The nanobody covered a largely helical surface on kinesin light chain from a sordariomycete fungus, where hydrophobic side chains lay among glutamates and lysines. All the structures and outcomes described here came from computation, and none was measured at the bench.

Target sequence: MLTSIGNLASTFWKQGRWEEAEKLNIRVLEARKTKLGANHPDTLVSMGNLASTYRIQGRWKEAEKLEVQALEMSKMKLGTDHPDTLASMNDLAGIYWDSTRFEEAKTLMRHCVQLRGVRLGDKHLDYLSAAKTLARWES

Starting nanobody: EVQLVESGGGVVQPGGSLRLSCVASRITFNSFAMAWYRQTPGNQRDWLATIYLTGFTLYADSVKGRFTVSRDNAKNTVYLQMNSLRPEDTALYYCRDSTNDYWGQGTLVTVSS

Folding the sequences together gives this model.
């Protein structure tokens, strides 16, 4: 049930129905906090999904609050090099960038690119995506 | 209510050192990121350093290698150790709880002979 609600939220998000996506993402997040706990990896993914919705709405303070929490808890539960931790790092850098915090964004993205390179190698799509983004921000 | 109070500012000669402190008024906040900024007259606040709850740190290029941020969560305190100070480091220094968007009132650092 929660996965189906999450999939619908993603569909709304892709359709630009961000307020509807937000409502569903909040429902999933709250249910996962109750059922699995605030620090469970699935709960952390839900935090990132809601942060992504806030980010595209231009609600950068709300997005940052959730993504920083998701990142730090992911480091504690899964480790610094875990793909989900690196995804949160990438997304937090994006929030910094969108909110015109350019040096913070570039500094964090450099770390993300470095860690993805070590963890995944320089041909992995996640590494290439982060590296391309960083190159655009530094040009 | 959360209040951030910076201290430790003052006048120092070039090449000198200062240690700034930022104390939060209460423990109930779940701040995952604390940051230092500085501001000169007529300019926006410049980001200097962030320290995350797990101890991970980021530094602006202008201060990397000279400034060190640290935190003592038991005391709700964040520190900025500033070494090899230069006249261009003269500014009002602010602590920020980046997670909850709280700002301190600032502490003045003047680097002059």
């Amino acid at each position: 049930m929660l996965t189906s609600i999450g999939n619908l939220a993603s569909t709304f998000w892709k359709q630009g129905r961000w307020e509807e996506a937000e409502k569903l993402n909040i429902r999933v997040l709250e249910a996962r906090k109750t059922k699995l706990g605030a620090n469970h990896p699935d709960t952390l993914v839900s935090m990132g999904n809601l942060a992504s919705t806030y980010r595209i709405q231009g609600r950068w303070k709300e997005a940052e609050k959730l993504e920083v929490q998701a990142l730090e808890m992911s480091k504690m539960k899964l480790g610094t090099d875990h793909p989900d931790t690196l995804a949160s790092m990438n997304d937090l850098a994006g929030i910094y960038w969108d909110s015109t915090r350019f040096e913070e964004a570039k500094t964090l993205m450099r770390h993300c690119v470095q860690l993805r390179g070590v963890r995944l190698g320089d041909k992995h799509l996640d590494y290439l995506s982060a590296a391309k983004t960083l190159a655009r921000w530094e040009s | 209510e959360v209040q951030l109070v910076e201290s430790g500012g003052g006048v120092v000669q070039p090449g000198g050192s200062l240690r700034l402190s930022c104390v939060a008024s209460r423990i109930t906040f779940n701040s995952f990121a604390m940051a230092w900024y500085r501001q000169t007259p007529g300019n926006q606040r410049d980001w200097l350093a962030t320290i995350y709850l797990t101890g991970f740190t980021l530094y602006a290029d202008s201060v990397k290698g000279r400034f060190t941020v640290s935190r003592d969560n038991a005391k709700n305190t964040v520190y900025l150790q500033m070494n090899s100070l230069r006249p261009e480091d003269t500014a009002l220094y602010y602590c920020r709880d980046s997670t909850n968007d709280y700002w301190g009132q600032g502490t003045l650092v003047t680097v002059s002979s």

Residues are numbered sequentially along each chain, not by an antibody convention. Every substitution was in the binder, and each candidate was built on and compared with the baseline, the best design up to that point.

Y52W enlarged a CDR2 tyrosine that lay against target V68 and E72 and hydrogen-bonded to target Y96. Predicted recognition of the target was far poorer than in the baseline, and no reliable binding mode emerged. Tryptophan lacks the phenolic hydroxyl and needs more room, and either difference could have mattered.

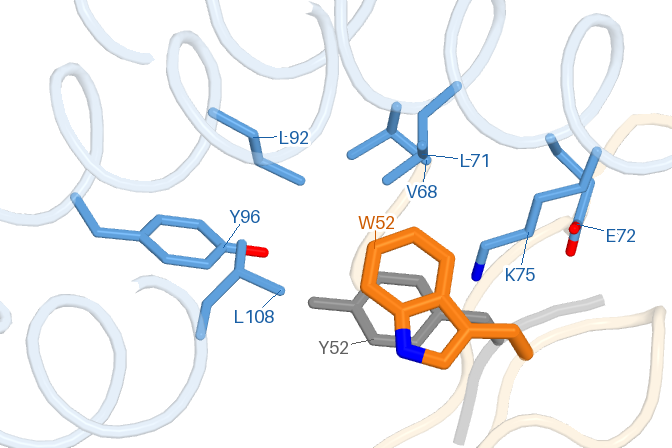
Y52W near target V68, E72 and Y96, with the old side chain gray, the new one orange and target residues blue. Dashes in these pictures mark polar contacts in a single prediction; the text goes by what most predictions agree on, which may be fewer bonds.

S98Q lengthened a CDR3 serine that only grazed target E64. The variant showed reduced binding in the prediction. The glutamine came close to target E64, Y96, R101 and E104 without engaging any firmly, so it may have buried a flexible polar group for little return.

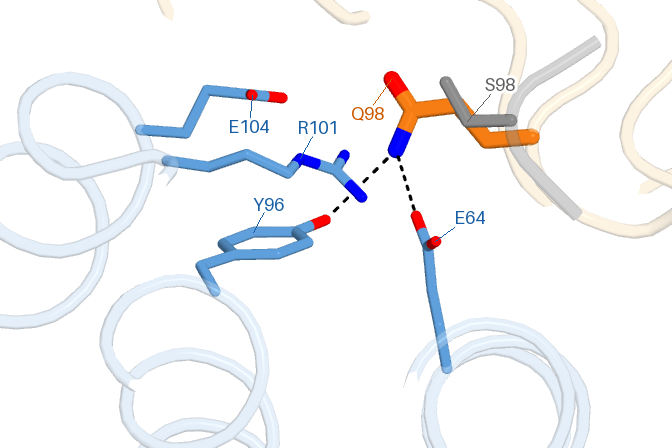
S98Q with target E64, Y96, R101 and E104.

F32S+L53V altered a CDR1 phenylalanine spread across target V68, Q69, E72 and M73, and a CDR2 leucine that touched M76 and made a backbone hydrogen bond to E72. With both in place, predicted binding fell steeply. V53 kept the backbone bond but no longer reached M76, and S32 found no stable partner. Binder F56 picked up target K75, while binder T54 lost K75 and M76. Reduced hydrophobic burial was the likely cause, though the pair could not be separated.

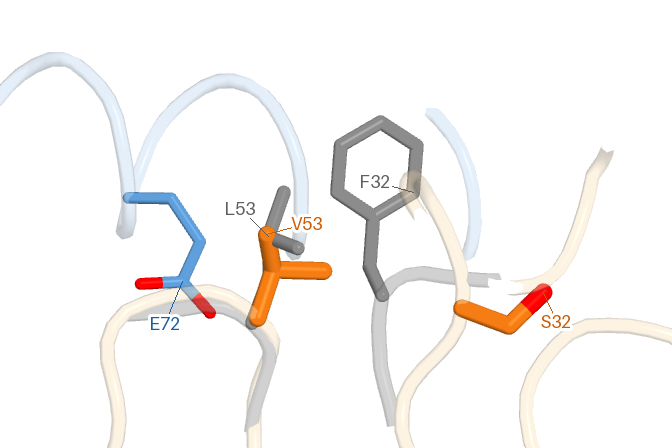
F32S+L53V near target E72, with the old binder laid onto the new pose.

D101H replaced the CDR3 aspartate that formed a salt bridge with target K61. Modelled binding deteriorated severely, and the binder could not be placed with confidence. A mostly neutral histidine cannot offer lysine a countercharge, which suggested that the ion pair helped anchor the loop.

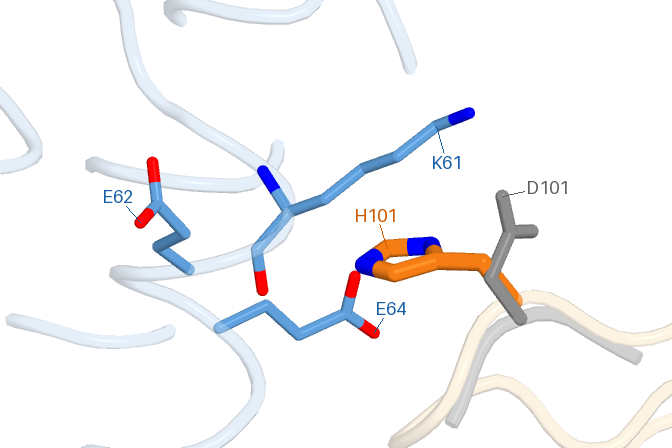
D101H near target K61, E62 and E64, with the variant laid onto the earlier design's pose.

F56Y+D101N added a hydroxyl to the CDR2 ring resting on target H111 and neutralized the aspartate paired with target K61. The target was expected to be held far more weakly, with no dependable pose. Losing the charge would fit the D101H result, although the tyrosine may also have contributed.

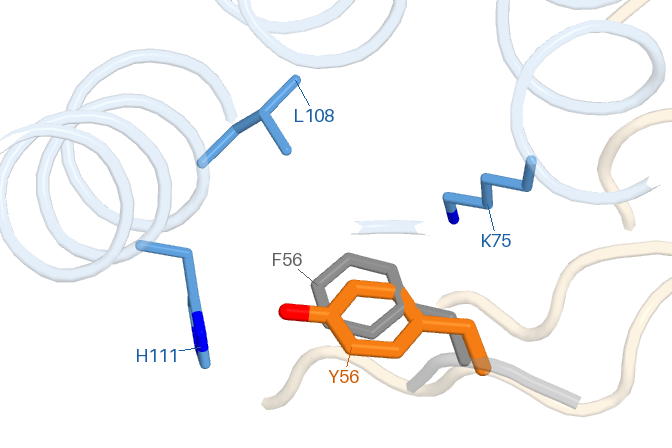
F56Y near target K75, L108 and H111, with the variant laid onto the earlier design's pose.

F32S+Y52G removed the rings that both leaned on target V68 and E72, along with the hydroxyl bonded to target Y96. This yielded a binder predicted to grip much less firmly, and its position was uncertain. So much lost side-chain volume probably left little to fit against the helix.

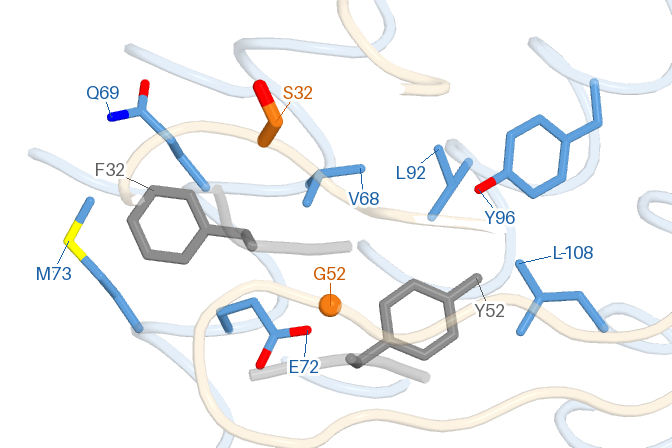
F32S+Y52G with target V68, Q69, E72, M73 and Y96.

F32N put a small amide in place of the ring covering target V68, Q69, E72 and M73. Computed recognition was much poorer than in the baseline, again without a trustworthy complex. Here position 32 changed alone, so a polar replacement was enough to do the damage, presumably because it covered valine and methionine poorly.

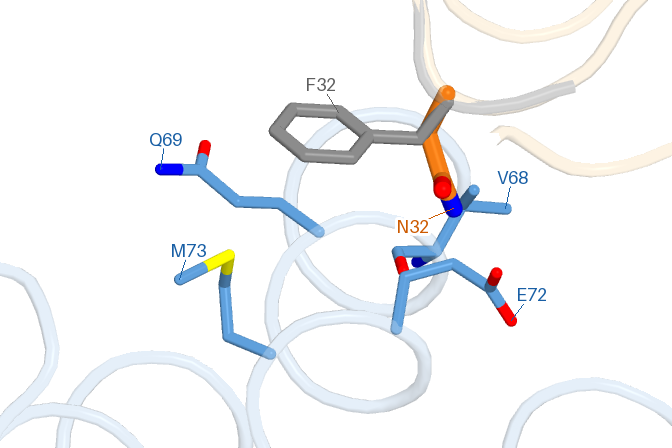
F32N near target V68, Q69, E72 and M73, with the variant laid onto the earlier design's pose.

F56P exchanged the phenylalanine against target H111 for proline. The variant showed greatly reduced predicted binding and no well-defined docking. Proline both removes the aromatic surface and restricts the backbone, so it may have distorted CDR2 as well.

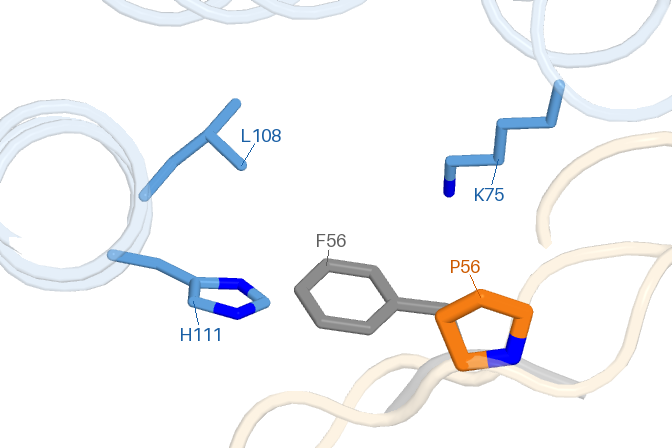
F56P with target K75, L108 and H111.

F32L tried an aliphatic side chain where the ring met target V68, Q69, E72 and M73. With leucine in place, modelled binding stayed about level. L32 retained V68 and Q69, binder F56 gained target K75 and L108, and binder L53 lost target M76. Set beside asparagine, this suggested that hydrophobic bulk mattered more than aromaticity. The starting design remained the baseline.

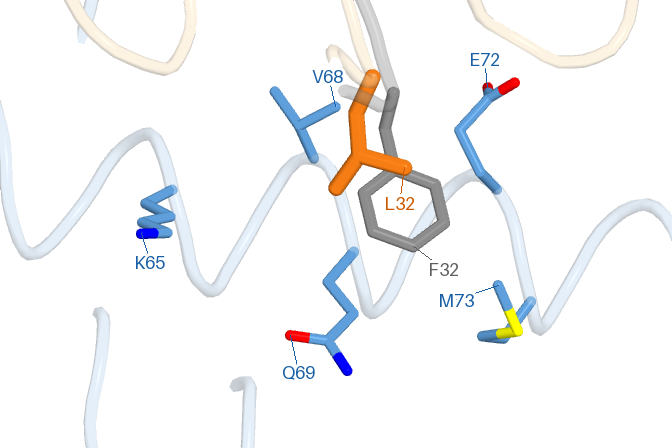
F32L with target K65, V68, Q69, E72 and M73.

T99Y introduced a ring at a CDR3 threonine that only brushed target K65 and V68. Predicted binding improved, and this became the baseline. Y99 lay against target K61, plausibly because a flat ring suits the methylene groups of lysine. The pose also shifted: binder F32 left target Q69, E72 and M73 for K65, while binder T50 and Y52 gained hydrogen bonds to target E104 and E64, respectively. The benefit may have come as much from this reseating as from the ring itself.

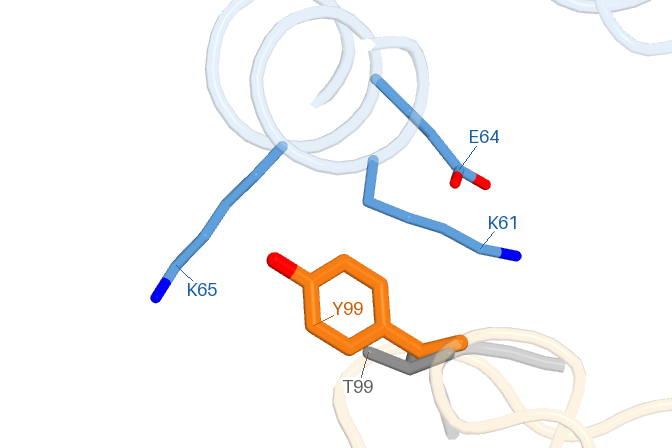
T99Y near target K61, E64 and K65, with the old binder laid onto the new pose.

A33N+Y59N changed a CDR1 alanine at the fringe of target E64 and a CDR2 tyrosine that skimmed target T107. The model had the target held more weakly. N33 pressed on target V68, while N59 stayed peripheral. The binder moved, with Y52 and T54 gaining contacts to target E72, but Y52 lost E64 and F32 lost K65. Crowding at position 33 could explain this, though the second substitution left it uncertain.

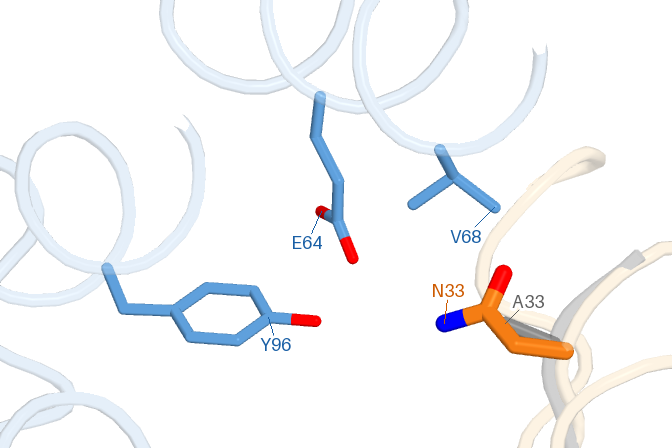
A33N near target E64, V68 and Y96, with the old binder laid onto the new pose.

A33I placed a branched hydrophobe at that same alanine beside target E64. It yielded a binder computed to grip less firmly than the baseline. I33 met target V68, and the pose shifted so that binder F32 returned from K65 to Q69, E72 and M73. The hydrogen bonds from binder T50 to E104 and Y52 to E64 disappeared. The extra bulk seemed to undo the seating that came with Y99.

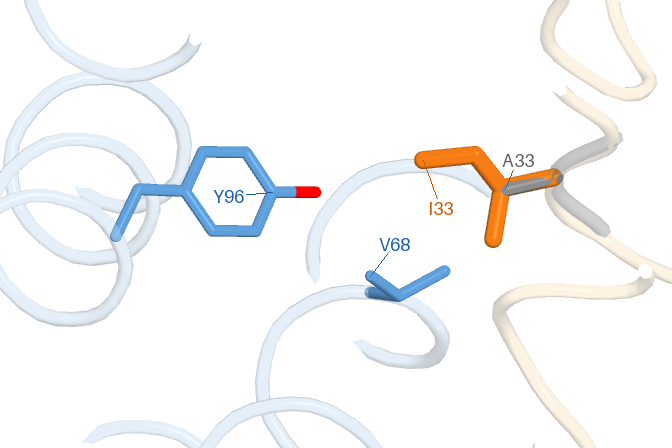
A33I near target V68 and Y96, with the old binder laid onto the new pose.

T54L+Y59T altered two CDR2 residues, a threonine now simply resting on target E72 and the tyrosine at the edge of target T107. Predicted recognition improved, and both substitutions joined Y99 in the baseline. L54 still lay on E72, whose carboxylate was well suited to the backbone hydrogen bonds now made by binder L54, G55 and F56. Binder F32 also reached target E64. T59 remained marginal, making position 54 the likelier source of the gain, but neither substitution was tested alone.

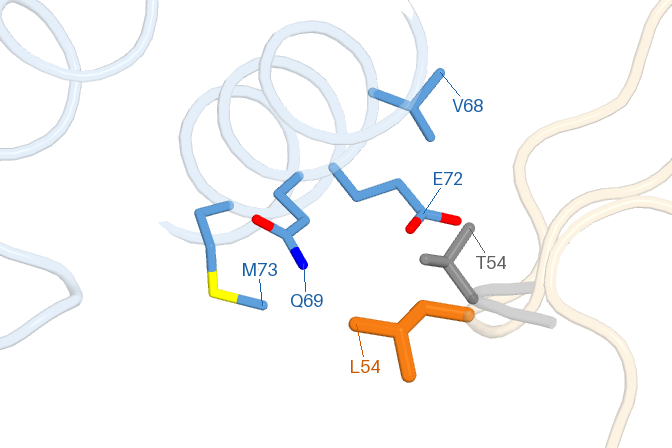
T54L with target V68, Q69, E72 and M73.

Y52I+Y99R replaced two tyrosines. Y52 hydrogen-bonded to target E64 and Y96 and lay on E64 and V68, while Y99 covered target K61 and K65 and bonded to K61 through its backbone. The variant showed a large drop in predicted binding, with no credible pose. Isoleucine has no hydrogen-bonding side chain, and arginine would bring positive charge toward the lysines, so either could have been responsible.

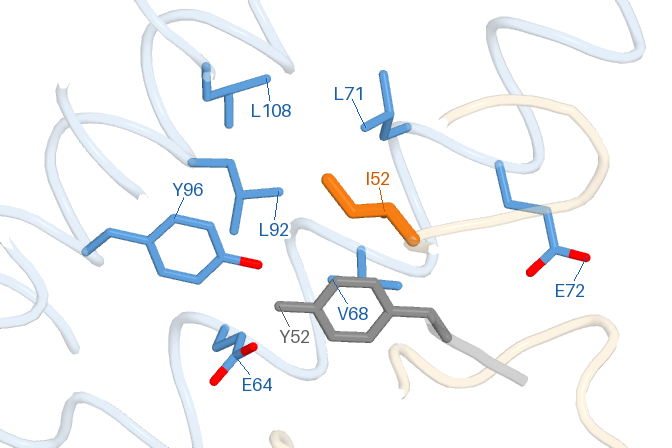
Y52I with target E64, V68, E72 and Y96.

A33I was then tried on the updated baseline, where the alanine still only grazed target E64. With isoleucine in place, computed binding fell. I33 now leaned on E64, but binder F32 lost that contact, and the T50–E104 and Y52–E64 hydrogen bonds to the target broke again. New contacts from CDR2 to target E72 and K75 evidently did not compensate. Every larger residue tried at position 33 had apparently pulled Y52 away from its bond to E64.

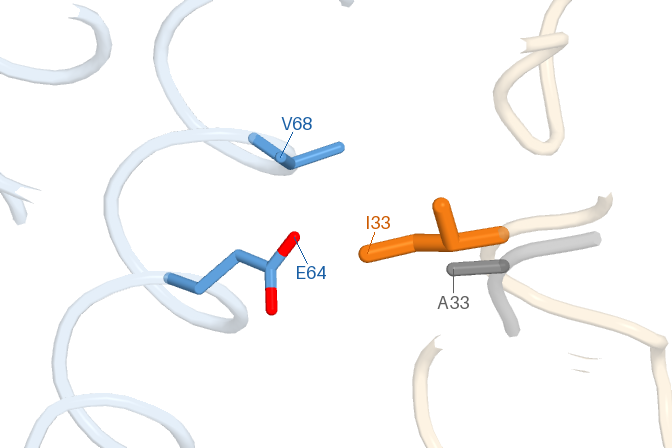
A33I with target E64 and V68.

Y99T restored the original threonine where the ring lay across target K61 and K65. Modelled binding deteriorated. T99 scarcely reached K61, and binder T50 lost its hydrogen bond to target E104. This reversion supported the idea that the tyrosine both covered the lysines and steadied the wider interface.

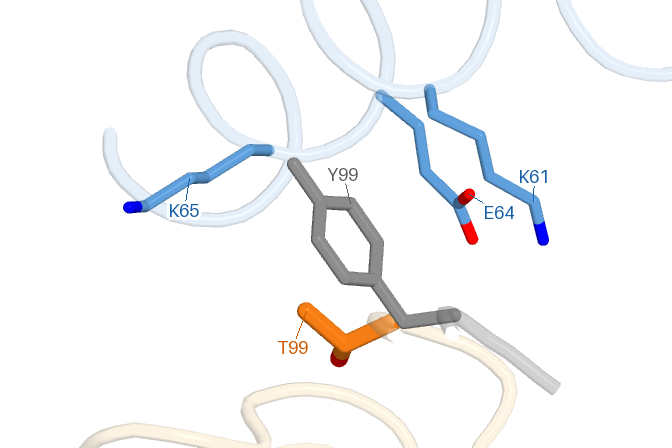
Y99T with target K61, E64 and K65.

T50N replaced the CDR2 threonine that hydrogen-bonded to target E104. The target was predicted to be held more tightly, and the substitution was kept. N50 preserved the bond to E104 and added one to target Y96. Its amide reaches farther than a threonine hydroxyl and has separate donor and acceptor groups, which probably let it serve both partners.

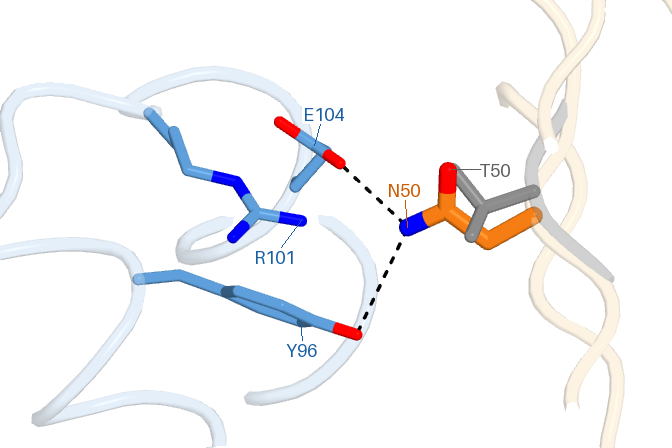
T50N with target Y96, R101 and E104.

The best design overall carried T50N+T54L+Y59T+T99Y. It was predicted to bind far better than the starting nanobody, with a confidently modelled interface.

Final nanobody: EVQLVESGGGVVQPGGSLRLSCVASRITFNSFAMAWYRQTPGNQRDWLANIYLLGFTLTADSVKGRFTVSRDNAKNTVYLQMNSLRPEDTALYYCRDSYNDYWGQGTLVTVSS

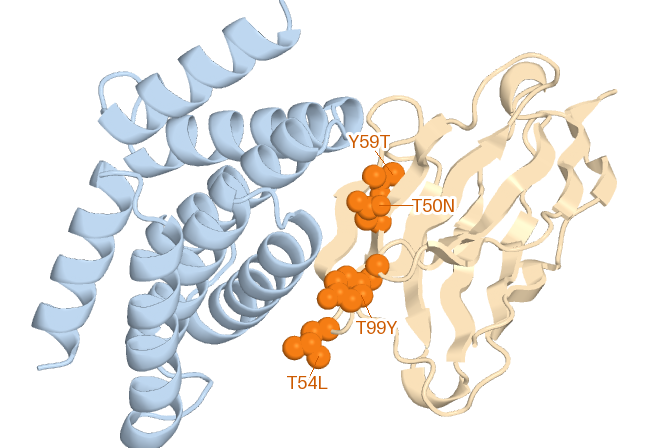
The final complex, with the target pale blue, the binder pale orange and the side chains that differ from the start as orange spheres.

The predictions favored a binder that combined hydrophobic cover with well-placed polar groups. In CDR3, that meant a tyrosine at 99 over target K61 and K65 and an aspartate at 101 paired with K61. Near target V68, they favored a large hydrophobe at 32 and a tyrosine at 52 able to bond to E64 and Y96, with an asparagine at 50 linking target Y96 and E104. The backbone of binder residues 54 to 56 held target E72, with L54 and F56 lying against it and F56 also meeting L71. Binder W47 and L58 covered the target helix from E103 to L108, and binder D61 paired with target R110, although none of those binder positions was varied.

The predictions disfavored small polar residues at binder position 32, anything tried that was larger than alanine at 33, proline at 56, glutamine at 98 and loss of the charge at 101. No candidate that replaced Y52 fared well. Added contacts were of little predicted value when they came at the cost of the hydrogen bonds to target E64 and E104.